Q: What is the target, and where does the binder sit?

Target: DLQTTGADHSATVNPDQQLIMTKHSATVTPENKCVFPFNYRGYRYYDCTRTDSFYRWCSLTGTYSGSWKYCAATDYAKCAFPFVYRGQTYDRCTTDGSLFRISWCSVTPNYDHHGAWKYC

Starting minibinder: NKYLDYLEKLAEALETATEEQKEDLMEAFIDFLEMAYKAYAKGELSEEEMEELSKKAKKVAKKHSFLKIFVKKFEEAWEEVKRQ

The two are predicted to dock like this:
């Protein structure tokens, strides 16, 4: 079995995407807040995503319906410690499962169920 | 092929990226290399396609030095599989 960077099957890089490669988001206002989790094209996201974009974005509704924004620093999910990965509990970022040995963490308490992670 | 097209677009984005955008593009680059490696391991990319992709990734990293370490990690993983 091959090692991965902790994201087994999140909507990540898609070489087929021809995308909305657009400008940096405007300043976030209270009514323009990311909704997590959100559903987009059959996947559930617990953090900002680069799906169909080079830059991280989020849905402004629980089911994507066209309302979205690029994420600012305060929009990103935080590591959830402790988290469970392959049945083991982690209290900090890990390189376990990372093909390139790059540090990551789960953004939910149970990576095995949600598969939501971020680089540390 | 679609892998080379994606990498070209990523390289284009890097040419005009702000410092904030470079972090997103760096992570996209890492994720792309991992995906390409996995595709190769599954037989979805040929040795020839991997050679071409690696050459282009090195060219991108030559212009954007903060990416060099990730190309090195990619090549090391690829060489390890070839020795099996």
């Amino acid at each position: 079995d091959l090692q991965t960077t902790g994201a087994d099957h999140s909507a990540t890089v898609n070489p087929d995407q021809q995308l909305i490669m657009t400008k940096h988001s405007a300043t976030v206002t209270p009514e323009n807040k990311c909704v997590f989790p959100f559903n987009y094209r059959g996947y559930r996201y617990y953090d900002c995503t680069r799906t169909d974009s080079f830059y991280r974005w989020c849905s402004l509704t629980g089911t994507y319906s066209g309302s979205w924004k690029y994420c600012a620093a305060t929009d990103y999910a935080k590591c959830a410690f402790p988290f469970v990965y392959r049945g083991q509990t982690y209290d900090r970022c890990t390189t376990d499962g990372s093909l390139f040995r790059i540090s990551w963490c789960s953004v939910t308490p149970n990576y095995d169920h949600h598969g939501a992670w971020k680089y540390c | 092929n679609k892998y080379l097209d994606y990498l070209e677009k990523l390289a284009e984005a890097l040419e005009t990226a702000t410092e904030e955008q470079k972090e997103d593009l760096m992570e996209a680059f890492i994720d792309f290399l991992e995906m390409a490696y996995k595709a190769y391991a599954k037989g979805e990319l040929s040795e020839e396609e991997m050679e071409e992709l690696s050459k282009k990734a090195k060219k991108v990293a030559k212009k954007h030095s903060f990416l060099k370490i990730f190309v090195k990690k990619f090549e090391e993983a690829w060489e390890e599989v070839k020795r099996q």

A: The target is horse seminal plasma protein HSP-1. Its site is mostly loops, offering aromatic F54 and Y55, positively charged R50 and R56, and hydrophobic L99, F100 and I102. All structures and binding effects here are computed, not measured. Each step is compared with the template, the best design so far.

Q: Does Y6->V + D31->W improve binding?

A: No, it's predicted to be roughly neutral. Binder position 6 lets go of target V13, P15 and F54. Binder D31's salt bridge to target R50 and hydrogen bond to Y119 give way to tryptophan packing against target W117. The binder sits differently, which may offset those losses.

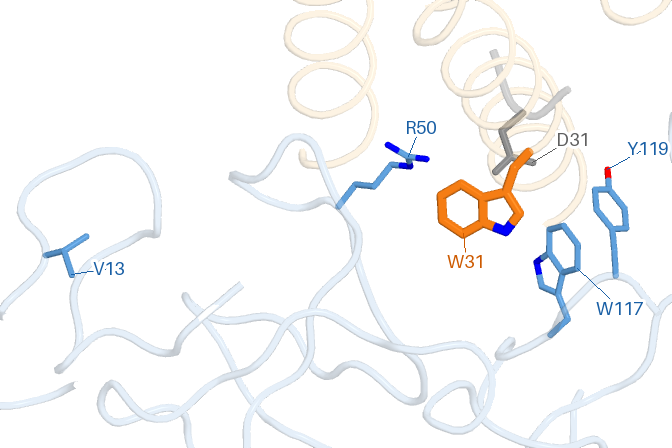
D31->W near target V13, R50, W117 and Y119, with the old side chain gray, the new orange and target residues blue. The close-ups each come from a single predicted structure, whose polar contacts are dashed; the text counts only contacts that most of the models share.

Q: Is Y6->H worth synthesizing for tighter binding?

A: Probably not; predicted binding looks unchanged. As the pose shifts, histidine keeps target F54 but trades V13 and P15 for packing and a backbone hydrogen bond at A11, apparently an even exchange.

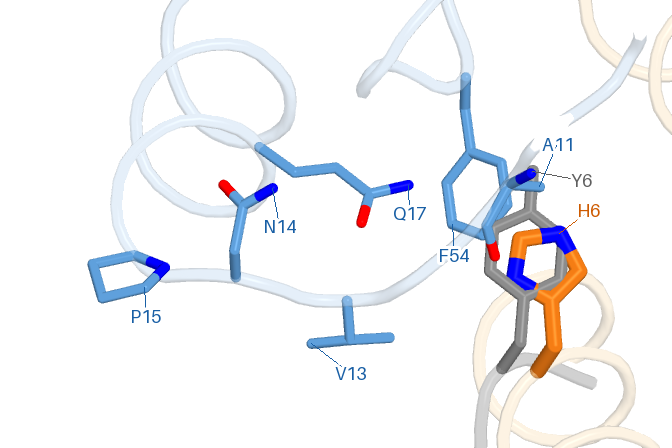
Y6->H near target A11, V13, P15 and F54.

Q: Does K2->Y make the association less stable?

A: No, modelled stability is about the same. The salt bridge to target D16 goes, but tyrosine lies against target N14 and P15 and hydrogen-bonds to N14's backbone, perhaps compensating.

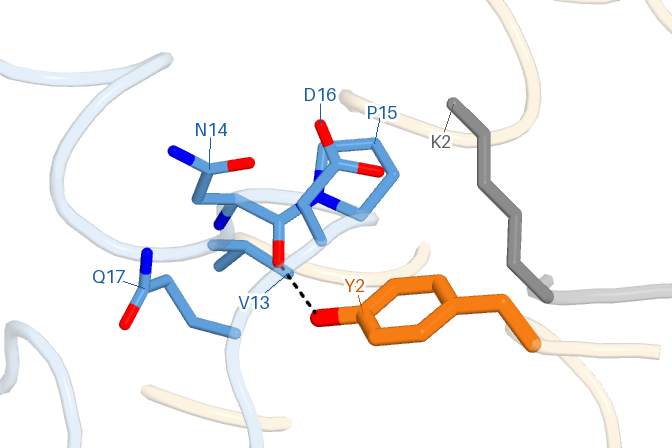
K2->Y near target N14, P15 and D16.

Q: True or false: A28->L + F74->D would outperform the template.

A: False, it's predicted to bind far worse, with no reliable placement. In the template, binder A28 grazes target R50, and binder F74 rests on target F100. Crowding at 28 or a charge replacing a hydrophobic ring could be responsible; this step can't separate them.

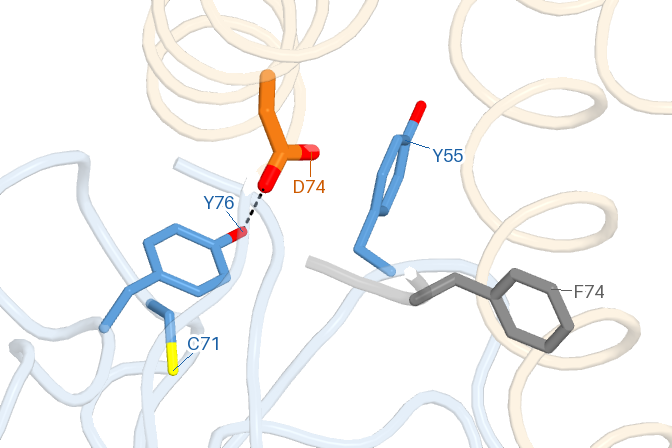
F74->D near target Y55, C71 and Y76, with the old binder laid onto the new pose.

Q: Before I order M35->W, does it hurt binding?

A: No, the prediction is essentially neutral. Like methionine, tryptophan touches target V13 and P15, so its bulk finds no new partner. Elsewhere, contacts form with target H9 and A11, while some with V13 and D16 disappear.

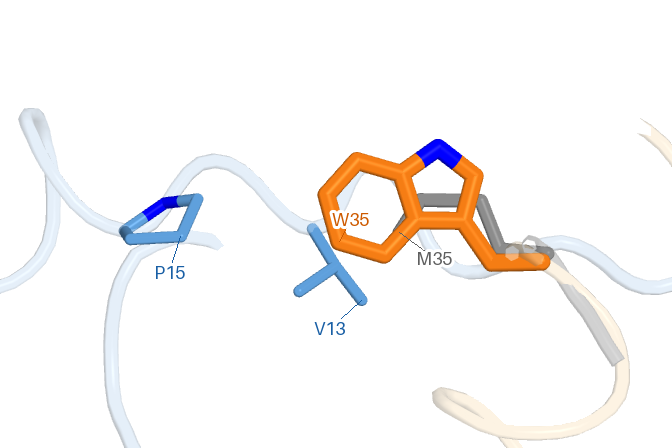
M35->W near target V13 and P15.

Q: Does A13->L + K38->Q improve binding?

A: Yes, it's predicted to, and both substitutions enter the template. Binder position 13 still meets target F54, and leucine plausibly covers that ring better than alanine. Binder position 38 leaves target T4 and only brushes A7. Neither substitution is tried alone, so neither can take the credit.

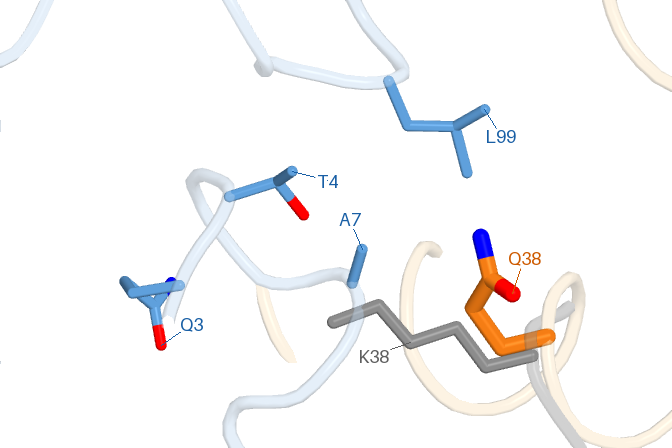
K38->Q near target Q3, T4, A7 and L99.

Q: Is Q21->E + D31->I worth making for tighter binding?

A: No, it's expected to bind far worse, and its placement is uncertain. In the template, binder Q21 leans on target Y55, and binder D31 bonds with target R50 and Y119. Glutamate adds a charge and isoleucine removes one; either could matter.

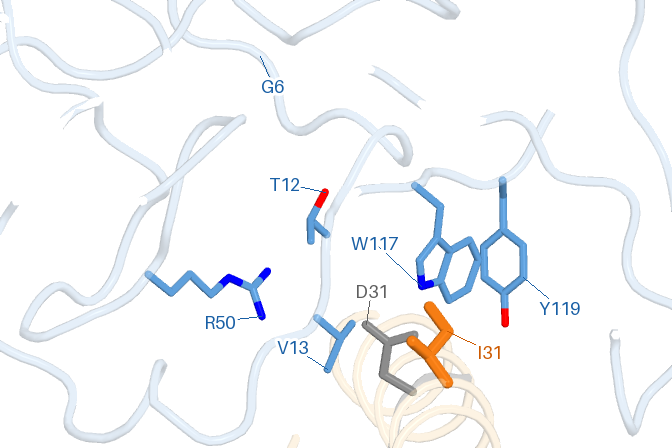
D31->I near target V13, R50, W117 and Y119.

Q: Does E27->Y + F70->W destabilize the association?

A: Yes, the modelled association is far less stable, without a trustworthy pose. Binder E27 forms salt bridges with target R50 and R56, which neutral tyrosine cannot replace. Binder F70 touches target I102, where tryptophan might be too large. Their separate effects are unknown.

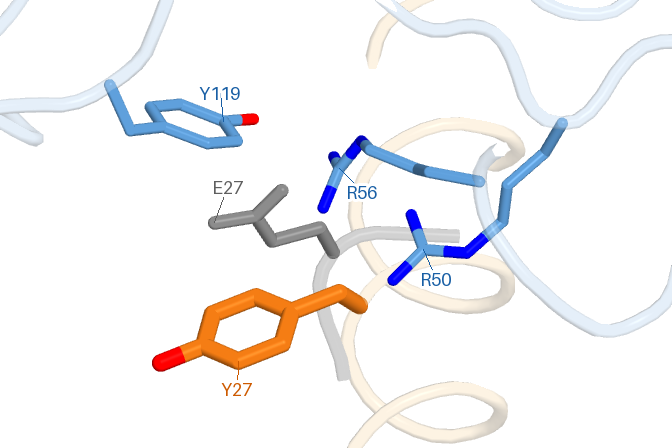
E27->Y near target R50, R56 and Y119.

Q: True or false: D31->I alone would beat the template.

A: False, predicted binding is far worse, again with no dependable pose, so Q21->E isn't needed for such a drop. Isoleucine can't supply aspartate's bonds to target R50 and Y119, which this arrangement probably relies on. Tryptophan is tolerated here, but alongside Y6->V and in a different pose.

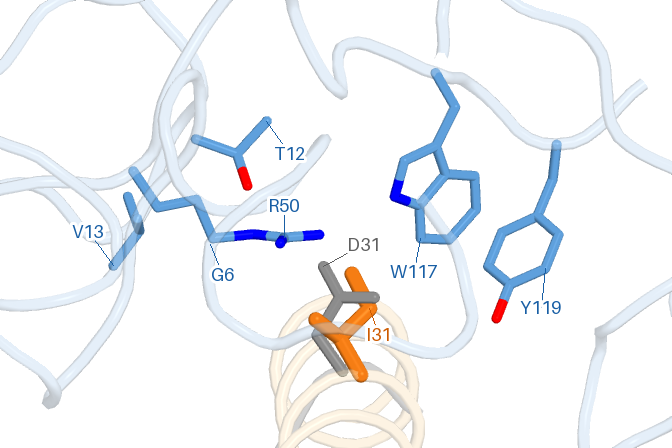
D31->I near target T12, V13, R50 and Y119.

Q: Before A28->W goes on my order sheet, does it hurt binding?

A: Yes, computed binding suffers. Alanine only skims target V13 and R50, whereas tryptophan presses against both and reaches F54. However, binder Y6 and L10 lose target F54. The big ring may displace packing more useful than its own.

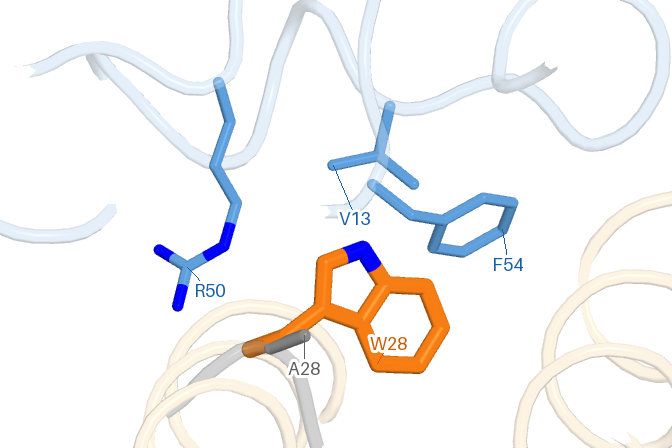
A28->W near target V13, R50 and F54.

Q: Does F70->Y improve binding?

A: Yes, slightly, in the prediction, and it joins the template. Either ring rests against target I102, so the contacts don't explain the gain.

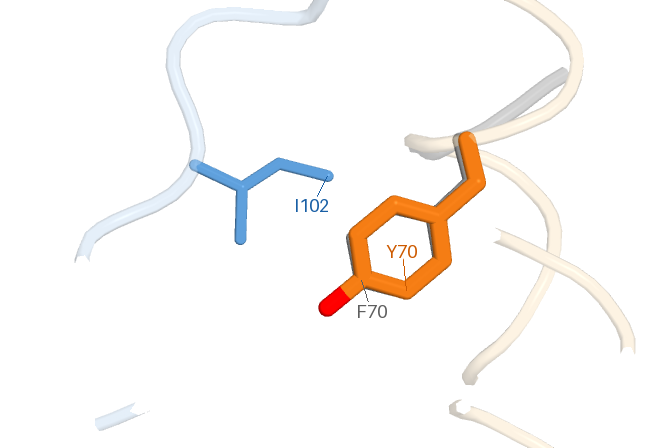
F70->Y near target I102.

Q: Is F74->I worth synthesizing for tighter binding?

A: No, it's predicted to bind far worse and can't be placed reliably. Isoleucine is still hydrophobic, so target F100 seems to need the reach or flat aromatic face of binder F74. That also fits the result of the variant carrying F74->D.

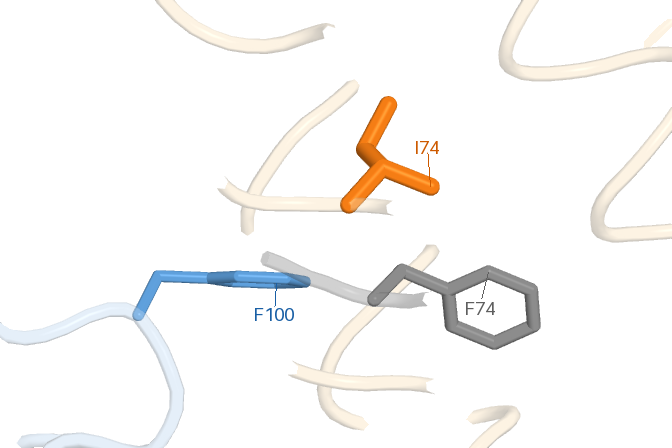
F74->I near target F100.

Q: Does K2->P + F32->N + Y37->V make the association less stable?

A: No, it's modelled as more stable, and all three enter the template. Binder position 2 releases target P15 and D16, and binder position 32 releases target V13. Binder V37 touches target L99 and F100, where tyrosine meets only L99. Binder A28, K73 and A77 also gain target R50, I102 and L99, respectively. The binder may settle closer against the hydrophobic loop, though no single substitution can be credited.

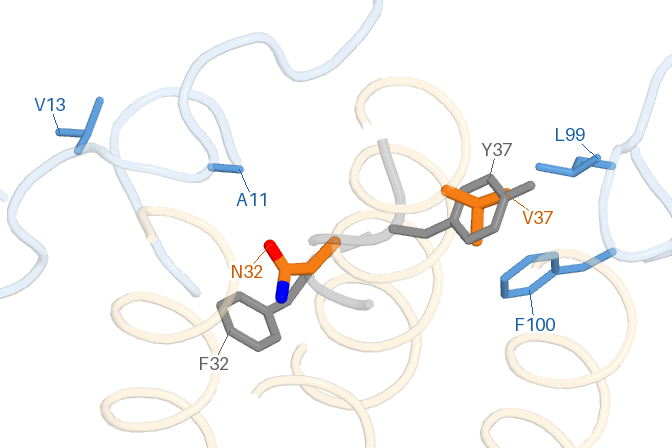
Y37->V + F32->N near target A11, V13, L99 and F100.

Q: True or false: K42->N + E47->T + K73->L would outperform the template.

A: False, it's expected to underperform. Binder positions 42 and 47 have no lasting target contact before or after. Binder L73 still touches target F100 and I102 but lacks lysine's hydrogen bond to the F100 backbone. Binder D24 loses its salt bridge to target R56, while binder E80 gains one to target R101. The lost bonds may explain the decline, though the other substitutions could contribute.

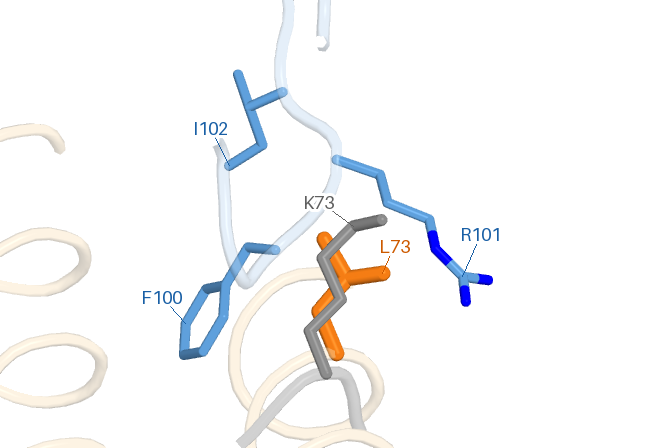
K73->L near target F100, R101 and I102.

Q: Which design is best overall?

A: The one carrying K2->P + A13->L + F32->N + Y37->V + K38->Q + F70->Y. Its predicted binding is far better than the start's, with moderate confidence in the interface.

Sequence: NPYLDYLEKLAELLETATEEQKEDLMEAFIDNLEMAVQAYAKGELSEEEMEELSKKAKKVAKKHSFLKIYVKKFEEAWEEVKRQ

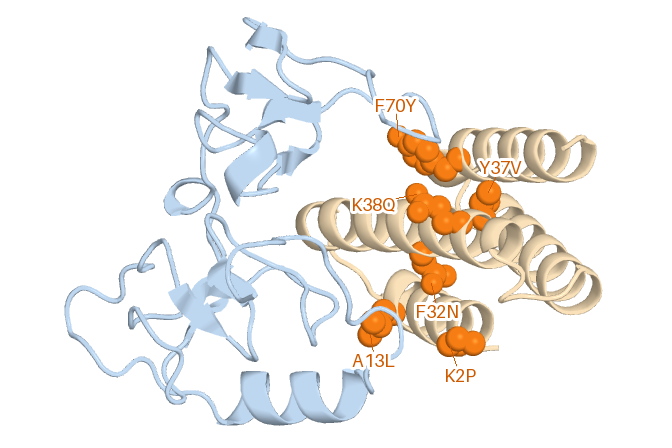
The final complex, with the target pale blue, the binder pale orange and side chains differing from the start as orange spheres.

Q: What does this target want from a binder?

A: The predictions favor two hydrophobic patches and an acidic middle. Binder Y6, L10, L13 and L25 gather around target F54, with binder Q21 and L25 against target Y55. Binder D24, E27 and D31 supply carboxylates for target R50 and R56, with the most direct evidence for D31.

On the target's L99, F100 and I102 loop, they favor binder I30, L33, V37 and A77, aromatic F74, tyrosine slightly over phenylalanine at 70, and probably K73 for its hydrogen bond. Binder positions 2, 6 and 35 tolerate the changes tried. The predictions argue against isoleucine at 31 or 74 and bulk at 28, and, less certainly, against giving up the charge at 27.